Interviewer: The target is a DUF4911 domain-containing protein from Negativicutes: MNEIIKLKISPKNINFFNRIMEGYEYLGVVTTLDKNAGILIISTTKDFYEDVLGIVENMPIPVIRIKSS

The starting binder is an antibody Fv: VH: QVQLVQSGAEVKKPGSSVKVSCKASGGTSRSLIISWVRQAPGQGLEWMGRIIPIVDLTNYAQKFQGRVTITADKSTSTAYMELSSLRSEDTAVYYCARITYDLDSNEFVNYMNVWGQGTAVTVSS VL: DIQMTQSPSSLSASVGDRVTITCRASQSINKALSWYQQKPGKAPKLLIYAASNLQSGVPSRFSGSGSGTDFTLTITSLQPEDFATYYCQQSLGKTYTFGQGTKVEIK

Predicted structure:
Amino acid sequence: MNEIIKLKISPKNINFFNRIMEGYEYLGVVTTLDKNAGILIISTTKDFYEDVLGIVENMPIPVIRIKSS
Amino acid sequence: QVQLVQSGAEVKKPGSSVKVSCKASGGTSRSLIISWVRQAPGQGLEWMGRIIPIVDLTNYAQKFQGRVTITADKSTSTAYMELSSLRSEDTAVYYCARITYDLDSNEFVNYMNVWGQGTAVTVSS
Amino acid sequence: DIQMTQSPSSLSASVGDRVTITCRASQSINKALSWYQQKPGKAPKLLIYAASNLQSGVPSRFSGSGSGTDFTLTITSLQPEDFATYYCQQSLGKTYTFGQGTKVEIK
Repeated sequence: MNEIIKLKISPKNINFFNRIMEGYEYLGVVTTLDKNAGILIISTTKDFYEDVLGIVENMPIPVIRIKSS
Repeated sequence: QVQLVQSGAEVKKPGSSVKVSCKASGGTSRSLIISWVRQAPGQGLEWMGRIIPIVDLTNYAQKFQGRVTITADKSTSTAYMELSSLRSEDTAVYYCARITYDLDSNEFVNYMNVWGQGTAVTVSS
Repeated sequence: DIQMTQSPSSLSASVGDRVTITCRASQSINKALSWYQQKPGKAPKLLIYAASNLQSGVPSRFSGSGSGTDFTLTITSLQPEDFATYYCQQSLGKTYTFGQGTKVEIK
């Protein structure tokens, strides 16, 4: 099953965010939906979903969780 | 239906260390994000720290930074809390609790809905 | 660490009374606020999460409200089994904090 976490970050931080998440590629894969608005998704599984939320919440940059439509 | 079972009561001398275990069983999620919370006799709840075991990420309350170490063994689904340089003020019941994230929120909402039974630690000479 | 100030520290009330407990955060925590009930000798029990969401199995006489810095737990018809100490807890960010607790005594 494929779980989606939708996020908003400052566009200036997208490269940093992607570099951090590459280190956790086994937990989830990042897709940039809108580079200018800073809209990203993380595709993960139900087994790792809570761990990914915890990791993202602990990032040293502001991250806003937005509701998936 | 996750259950948390903690190790038994301990009596310790000042200056020593205590290590309390918290074993998780049951449930359908592989996530084991564990908080540690203590309560001295007649006092309120005091959050100590937590661990995200899959990436070995820990955060500690400022008060306990430098004295507390939280670890986990994923193969046994067990978290540990070790408190060093014990003082009589560390006499308390120590709880573990699982952190659950709200899956449909537009925020990073979490809560502790599953708690261990508590481990009494007495520090006396 | 974000400070949580809970009030009152204790109260006495009769069965059937409406009880209100408040909690104030030292900075905005949006809705990252939970309420717990603890009876003597027992682990805490989750009542409310995300400020207003009732945990499964918790009686409907319990409700929560608030956002930002000011939060309220309400018991609309106090029962004898509601004798307990109540704690708010913020979970915004990397460290969590409990309020000091409110002891509710049945008159």

Where do they meet?

Designer: Mainly along the target's helical stretch from Lys46 to Asn58 and its loop around Arg65. Each chain is numbered sequentially; antibody residues carry VH or VL, and unprefixed residues are the target's. Every structure and binding effect here comes from computation, not experiment.

Interviewer: The starting design is our incumbent. Should I prioritize VH Ile54Tyr + Asp102Trp?

Designer: VH Ile54, in CDR-H2, rests against Leu27, Phe48 and Asp51; VH Asp102, in CDR-H3, makes a backbone hydrogen bond with Arg65. Deprioritize it: predicted binding falls sharply. No reliable complex emerges, perhaps because either ring crowds the interface.

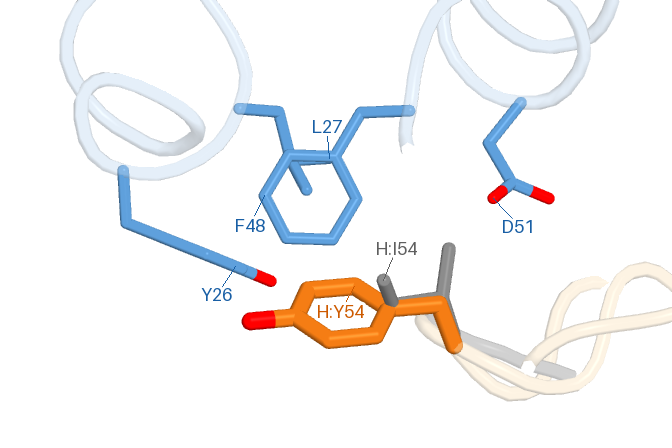
VH Ile54Tyr is overlaid on the incumbent's pose near target Leu27, Phe48 and Asp51, with the old side chain gray, the new orange and the target blue. Here and below, any dashes link polar atoms that lie close in one sampled model; the text follows the consensus of the predictions, so the two can differ.

Interviewer: Is complex formation predicted to be favoured by VH Phe108Trp + VL Gly93Pro?

Designer: VH Phe108 nestles among Leu53, Val56, Glu57, Val63 and Arg65; VL Gly93, in CDR-L3, bonds to Glu57 through its backbone. Predicted formation is essentially unaffected, so the incumbent stays. Tryptophan additionally reaches Leu7 and hydrogen-bonds to Val63's backbone, while proline, lacking an amide hydrogen, loses the Glu57 bond. These may cancel.

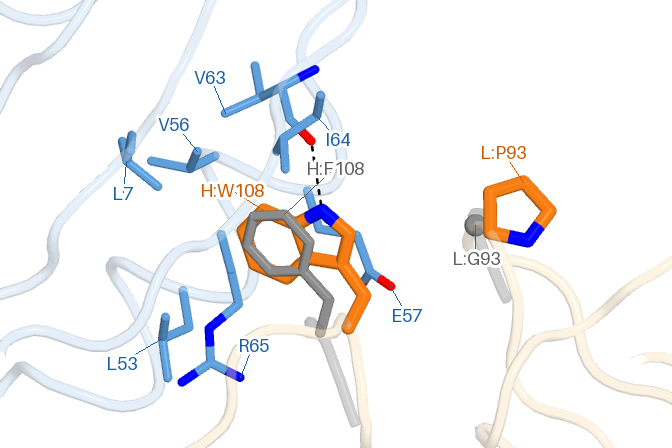
VH Phe108Trp + VL Gly93Pro appears with target Leu7, Glu57 and Val63.

Interviewer: Which way does computed affinity move with VH Tyr101Val + Ser105Lys?

Designer: VH Tyr101 lies along Glu50, Leu53 and Gly54, hydrogen-bonding to Glu57 and, through its backbone, Glu50. VH Ser105 makes a backbone bond with Arg65. Predicted affinity moves steeply downward, and the placement becomes uncertain. Valine probably cannot span that helix, and lysine may repel Arg65.

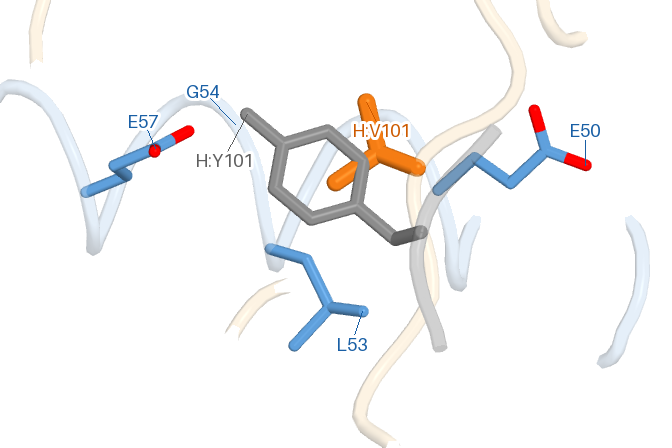
VH Tyr101Val faces target Glu50, Leu53, Gly54 and Glu57.

Interviewer: Is VH Arg30Lys + Thr100Arg modelled as tighter or looser than the incumbent?

Designer: VH Arg30, in CDR-H1, forms a salt bridge with Asp47; VH Thr100 only grazes Glu50. Tighter, in the prediction, making this the new incumbent. The lysine holds no steady contact, but the new arginine bridges to Glu50, and VH Arg50 trades Asn58 for a Glu57 salt bridge. Pairing these helix charges plausibly outweighs the loss.

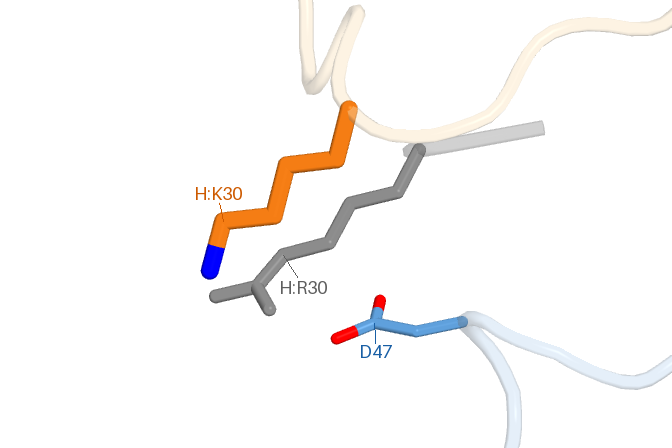
VH Arg30Lys is shown beside target Asp47.

Interviewer: Would you expect VH Tyr101Arg + Leu103Asn to destabilise the complex?

Designer: VH Tyr101 covers the helix; VH Leu103 leans on Tyr49 and makes a backbone bond with Arg65. Yes, severe destabilisation is predicted, with no dependable pose. Despite nearby glutamates, arginine may substitute poorly for a flat ring, and asparagine sacrifices hydrophobic surface.

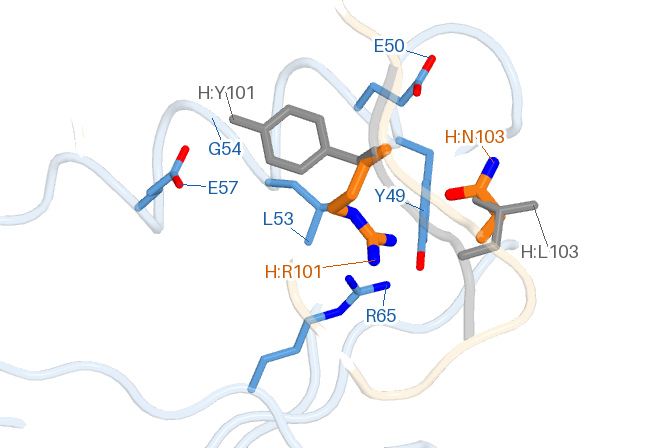
VH Tyr101Arg + Leu103Asn is overlaid on the incumbent's pose near target Tyr49, Glu50 and Glu57.

Interviewer: Is the target predicted to be bound less tightly after VH Ile54Val + Val55Trp?

Designer: VH Ile54 touches Leu27, Phe48 and Asp51, and VH Val55 touches Tyr24 and Ile55. Yes, much less tightly, as modelled. Tryptophan adds Ile20, but the new valine loses Leu27 and Phe48, and hydrogen bonds elsewhere to Glu57 and Asn58 disappear. The reshaped loop seemingly sits less well.

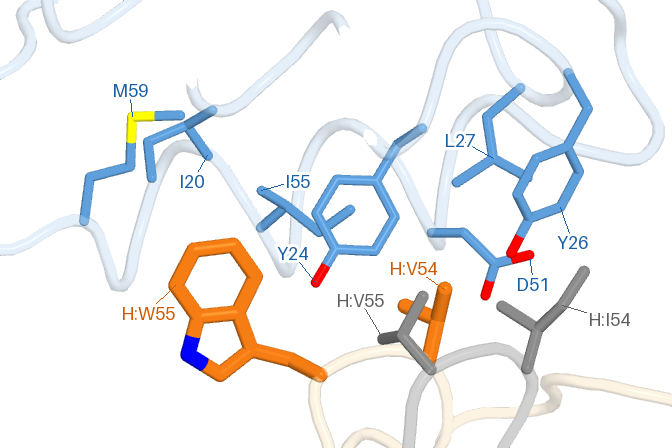
VH Ile54Val + Val55Trp appears with target Ile20, Tyr24, Leu27 and Ile55.

Interviewer: Is VH Glu107Pro + Phe108Ala worth prioritizing?

Designer: VH Glu107 bonds through its backbone to Arg65, and VH Phe108 sits between helix and loop. No, predicted binding drops heavily, leaving no trustworthy pose. Alanine probably vacates a hydrophobic patch, while proline may distort the backbone.

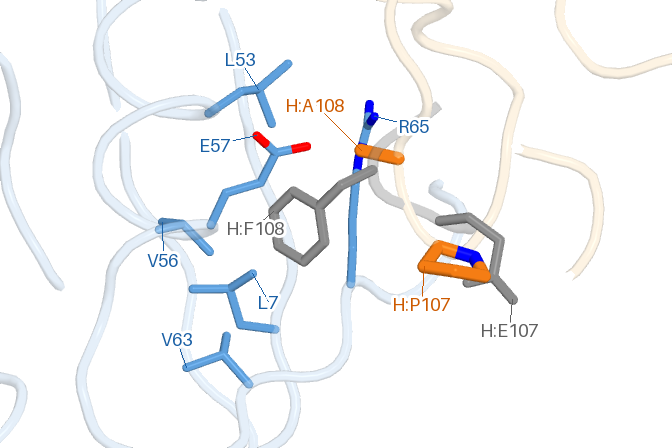
VH Glu107Pro + Phe108Ala faces target Leu53, Val56, Val63 and Arg65.

Interviewer: Is VH Ser31Gly + Arg98Tyr expected to favour or disfavour the complex?

Designer: VH Ser31 hydrogen-bonds to Asp51; VH Arg98 now just brushes Glu50. The complex is strongly disfavoured in the model, and its geometry is unresolved. Losing a hydroxyl and a positive charge beside this acidic helix could explain that.

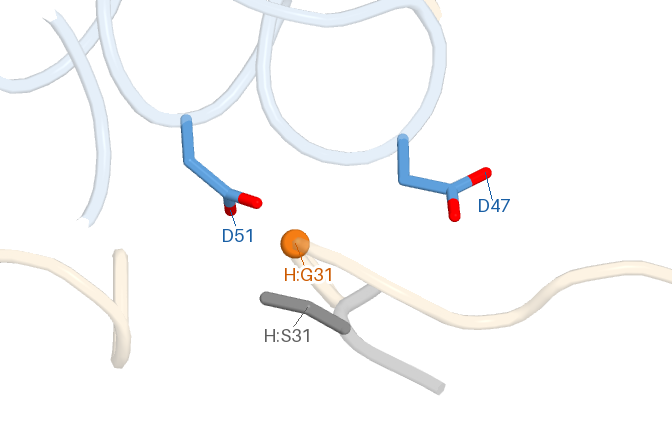
VH Ser31Gly is overlaid on the incumbent's pose near target Asp47 and Asp51.

Interviewer: Where does modelled affinity go with VH Leu103Tyr + Asn106Phe?

Designer: VH Leu103 contacts Tyr49 and Arg65; VH Asn106 skims Arg65, Ile66 and Lys67. Predicted affinity stays about put, as does the incumbent. Tyrosine keeps Tyr49 and adds Glu50 but loses the backbone bond, while phenylalanine hardly engages. Extra aromatic surface apparently buys little here.

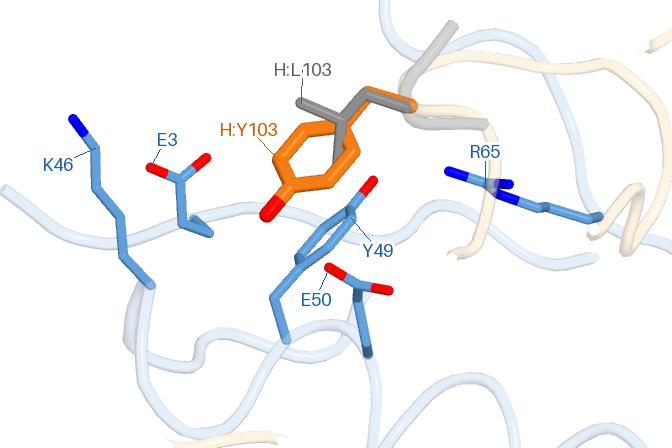
VH Leu103Tyr is shown with target Tyr49, Glu50 and Arg65.

Interviewer: Is VH Ile54Trp + Tyr101Asn expected to be a tighter or looser binder?

Designer: VH Ile54 meets Leu27, Phe48 and Asp51, and VH Tyr101 spans Glu50 to Glu57. It is predicted to be far looser, without a credible pose. Tryptophan may be too large for its spot, and asparagine too short for its own.

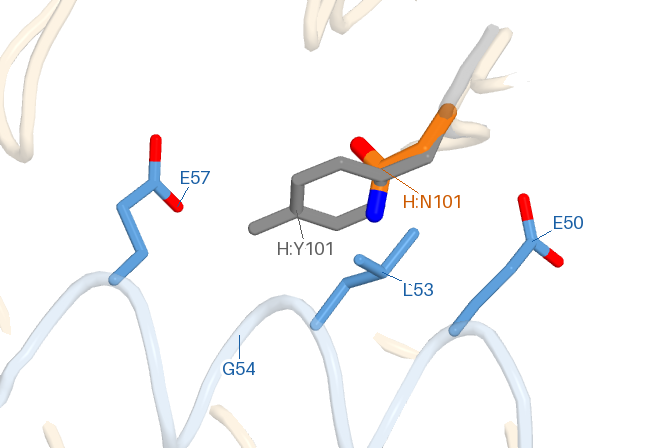
VH Tyr101Asn is overlaid on the incumbent's pose near target Glu50, Leu53 and Glu57.

Interviewer: Would VH Tyr101Leu + Ser105Gly destabilise the modelled complex?

Designer: VH Tyr101 both packs and hydrogen-bonds along the helix; VH Ser105 starts out with a backbone bond to Arg65. Yes, the computed loss is large, and no clear pose remains. Hydrophobicity alone may not replace tyrosine, though glycine could also loosen the loop.

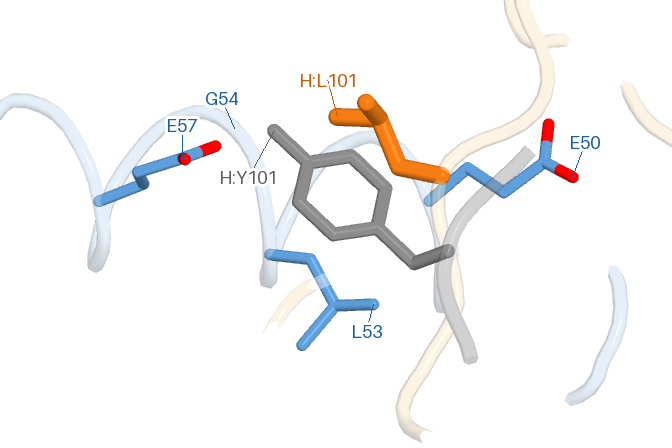
VH Tyr101Leu faces target Glu50, Leu53, Gly54 and Glu57.

Interviewer: Is the target expected to be held less tightly after VH Asn106Asp + Glu107Ser?

Designer: VH Asn106 lightly touches Arg65 through Lys67, and VH Glu107 makes its backbone bond with Arg65. No, more tightly by prediction, so this becomes the incumbent. Aspartate settles against Lys67 and serine keeps the bond. Moving the negative charge may suit this basic loop, although no salt bridge appears.

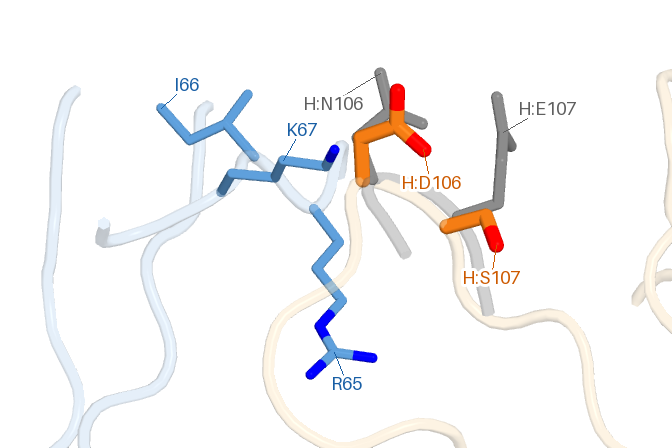
VH Asn106Asp + Glu107Ser appears with target Arg65, Ile66 and Lys67.

Interviewer: Should I prioritize making VH Tyr101Phe + Asp104Ser?

Designer: VH Tyr101 hydrogen-bonds to Glu57 while covering the helix; VH Asp104 bonds to Ser69 and Ser68's backbone. No, predicted binding falls. Phenylalanine retains Glu50 and Leu53 but loses Gly54 and the Glu57 bond, and serine drops both tail bonds. The ring probably preserves the pose, with either polar loss costing predicted affinity.

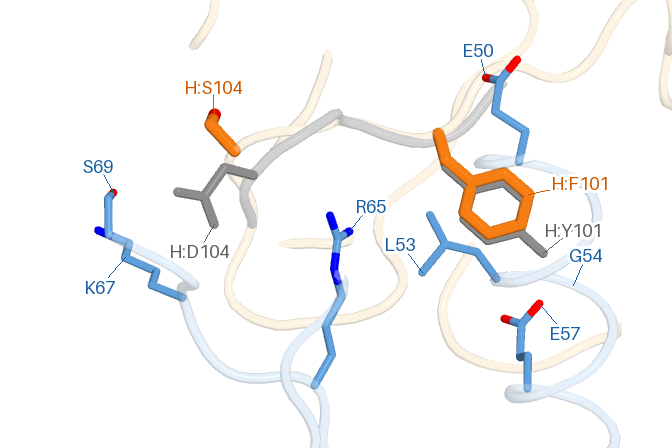
VH Tyr101Phe + Asp104Ser is shown with target Glu50, Leu53, Glu57 and Ser69.

Interviewer: How does computed complex formation respond to VH Arg100Thr + Asp106Asn?

Designer: VH Arg100 bridges to Glu50, and VH Asp106 rests on Lys67. Formation is predicted to be disfavoured. Threonine loses the bridge; asparagine still touches Lys67, but uncharged. This double reversion supports charge pairing without showing which position matters more.

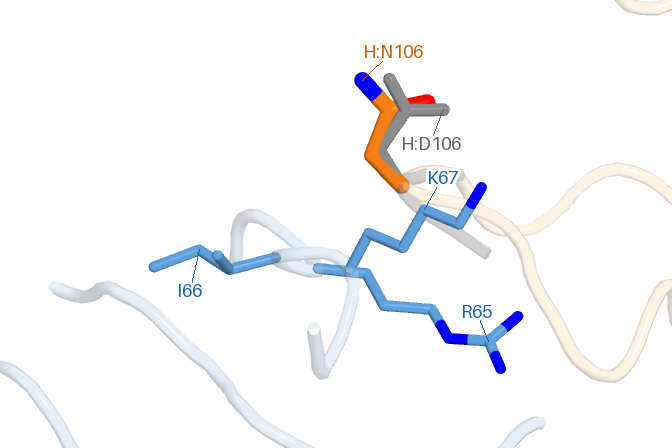
VH Asp106Asn faces target Arg65, Ile66 and Lys67.

Interviewer: Which direction does predicted affinity take with VH Asp106Gln + Asn110His?

Designer: VH Asp106 contacts Lys67, while VH Asn110 scarcely reaches Glu57. Downward, in the model. Histidine gains a Glu57 hydrogen bond, but glutamine slips from Lys67, and VH Tyr101, VH Ser105 and VH Phe108 all shed contacts. The new bond seemingly cannot repay those losses.

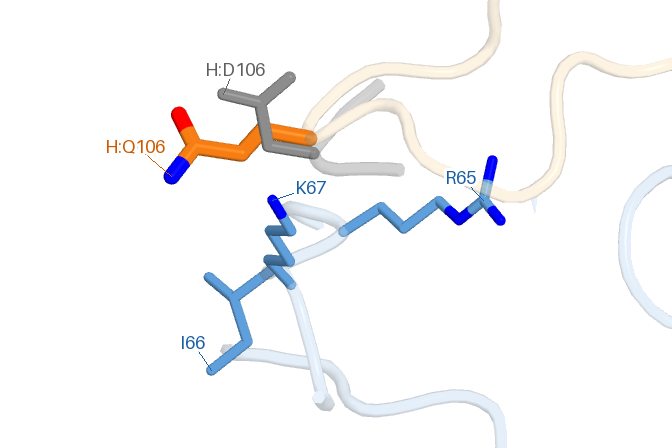
VH Asp106Gln appears beside target Arg65, Ile66 and Lys67.

Interviewer: Against the incumbent, is VH Asp102Ser + Leu103Trp modelled as tighter or looser?

Designer: Both original residues make backbone bonds with Arg65, and VH Leu103 also touches Tyr49. Much looser, the prediction says, with no convincing pose. Aspartate may help shape the loop, or tryptophan may not fit where tyrosine does.

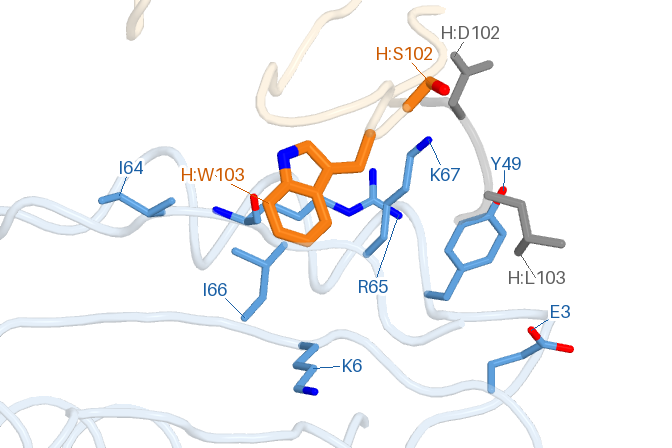
VH Asp102Ser + Leu103Trp is overlaid on the incumbent's pose near target Tyr49 and Arg65.

Interviewer: Do you expect VH Pro53Met + Leu103Arg to destabilise the complex?

Designer: VH Pro53, in CDR-H2, has no lasting target contact; VH Leu103 meets Tyr49 and Arg65. No, the complex is predicted to be stabilised, giving a new incumbent. Arginine gives up the backbone bond but keeps Tyr49 and forms a salt bridge with Glu3, a plausible gain. Methionine makes no steady contact, yet neighbouring VH Ile52 picks up Ile55, so it could contribute indirectly.

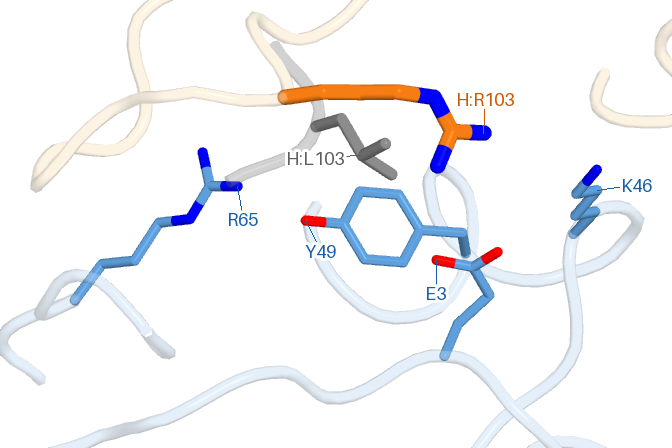
VH Leu103Arg is shown with target Glu3, Tyr49 and Arg65.

Interviewer: Which design is best overall?

Designer: That one, carrying VH Arg30Lys + Pro53Met + Thr100Arg + Leu103Arg + Asn106Asp + Glu107Ser. Its modelled interface is confident, and its predicted binding far exceeds the start's.

Its sequence is: VH: QVQLVQSGAEVKKPGSSVKVSCKASGGTSKSLIISWVRQAPGQGLEWMGRIIMIVDLTNYAQKFQGRVTITADKSTSTAYMELSSLRSEDTAVYYCARIRYDRDSDSFVNYMNVWGQGTAVTVSS VL: DIQMTQSPSSLSASVGDRVTITCRASQSINKALSWYQQKPGKAPKLLIYAASNLQSGVPSRFSGSGSGTDFTLTITSLQPEDFATYYCQQSLGKTYTFGQGTKVEIK

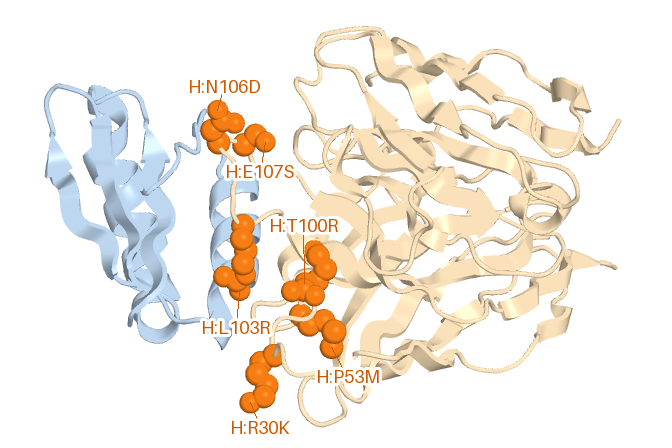
The whole final complex shows the target in pale blue, the binder in pale orange and mutated side chains as orange spheres.

Interviewer: What does this target want from a binder?

Designer: The predictions favour an aromatic core ringed by complementary charges. Keep VH Tyr101 across the helix, its hydroxyl at Glu57, and a large aromatic at VH 108 against Leu53, Val56 and Val63. Keep compact hydrophobics at VH 52, 54 and 55, VH Ser31 for Asp51, and the backbone bonds from VH 102 and 107 to Arg65.

They also favour arginines at VH 50, 100 and 103, facing Glu57, Glu50 and Glu3, and aspartate at VH 106 near Lys67. Avoid non-aromatics at VH 101, bulky rings at VH 54 or 55, and stripping VH 108 to alanine. Because every mutant pairs two mutations, these individual preferences remain inferences.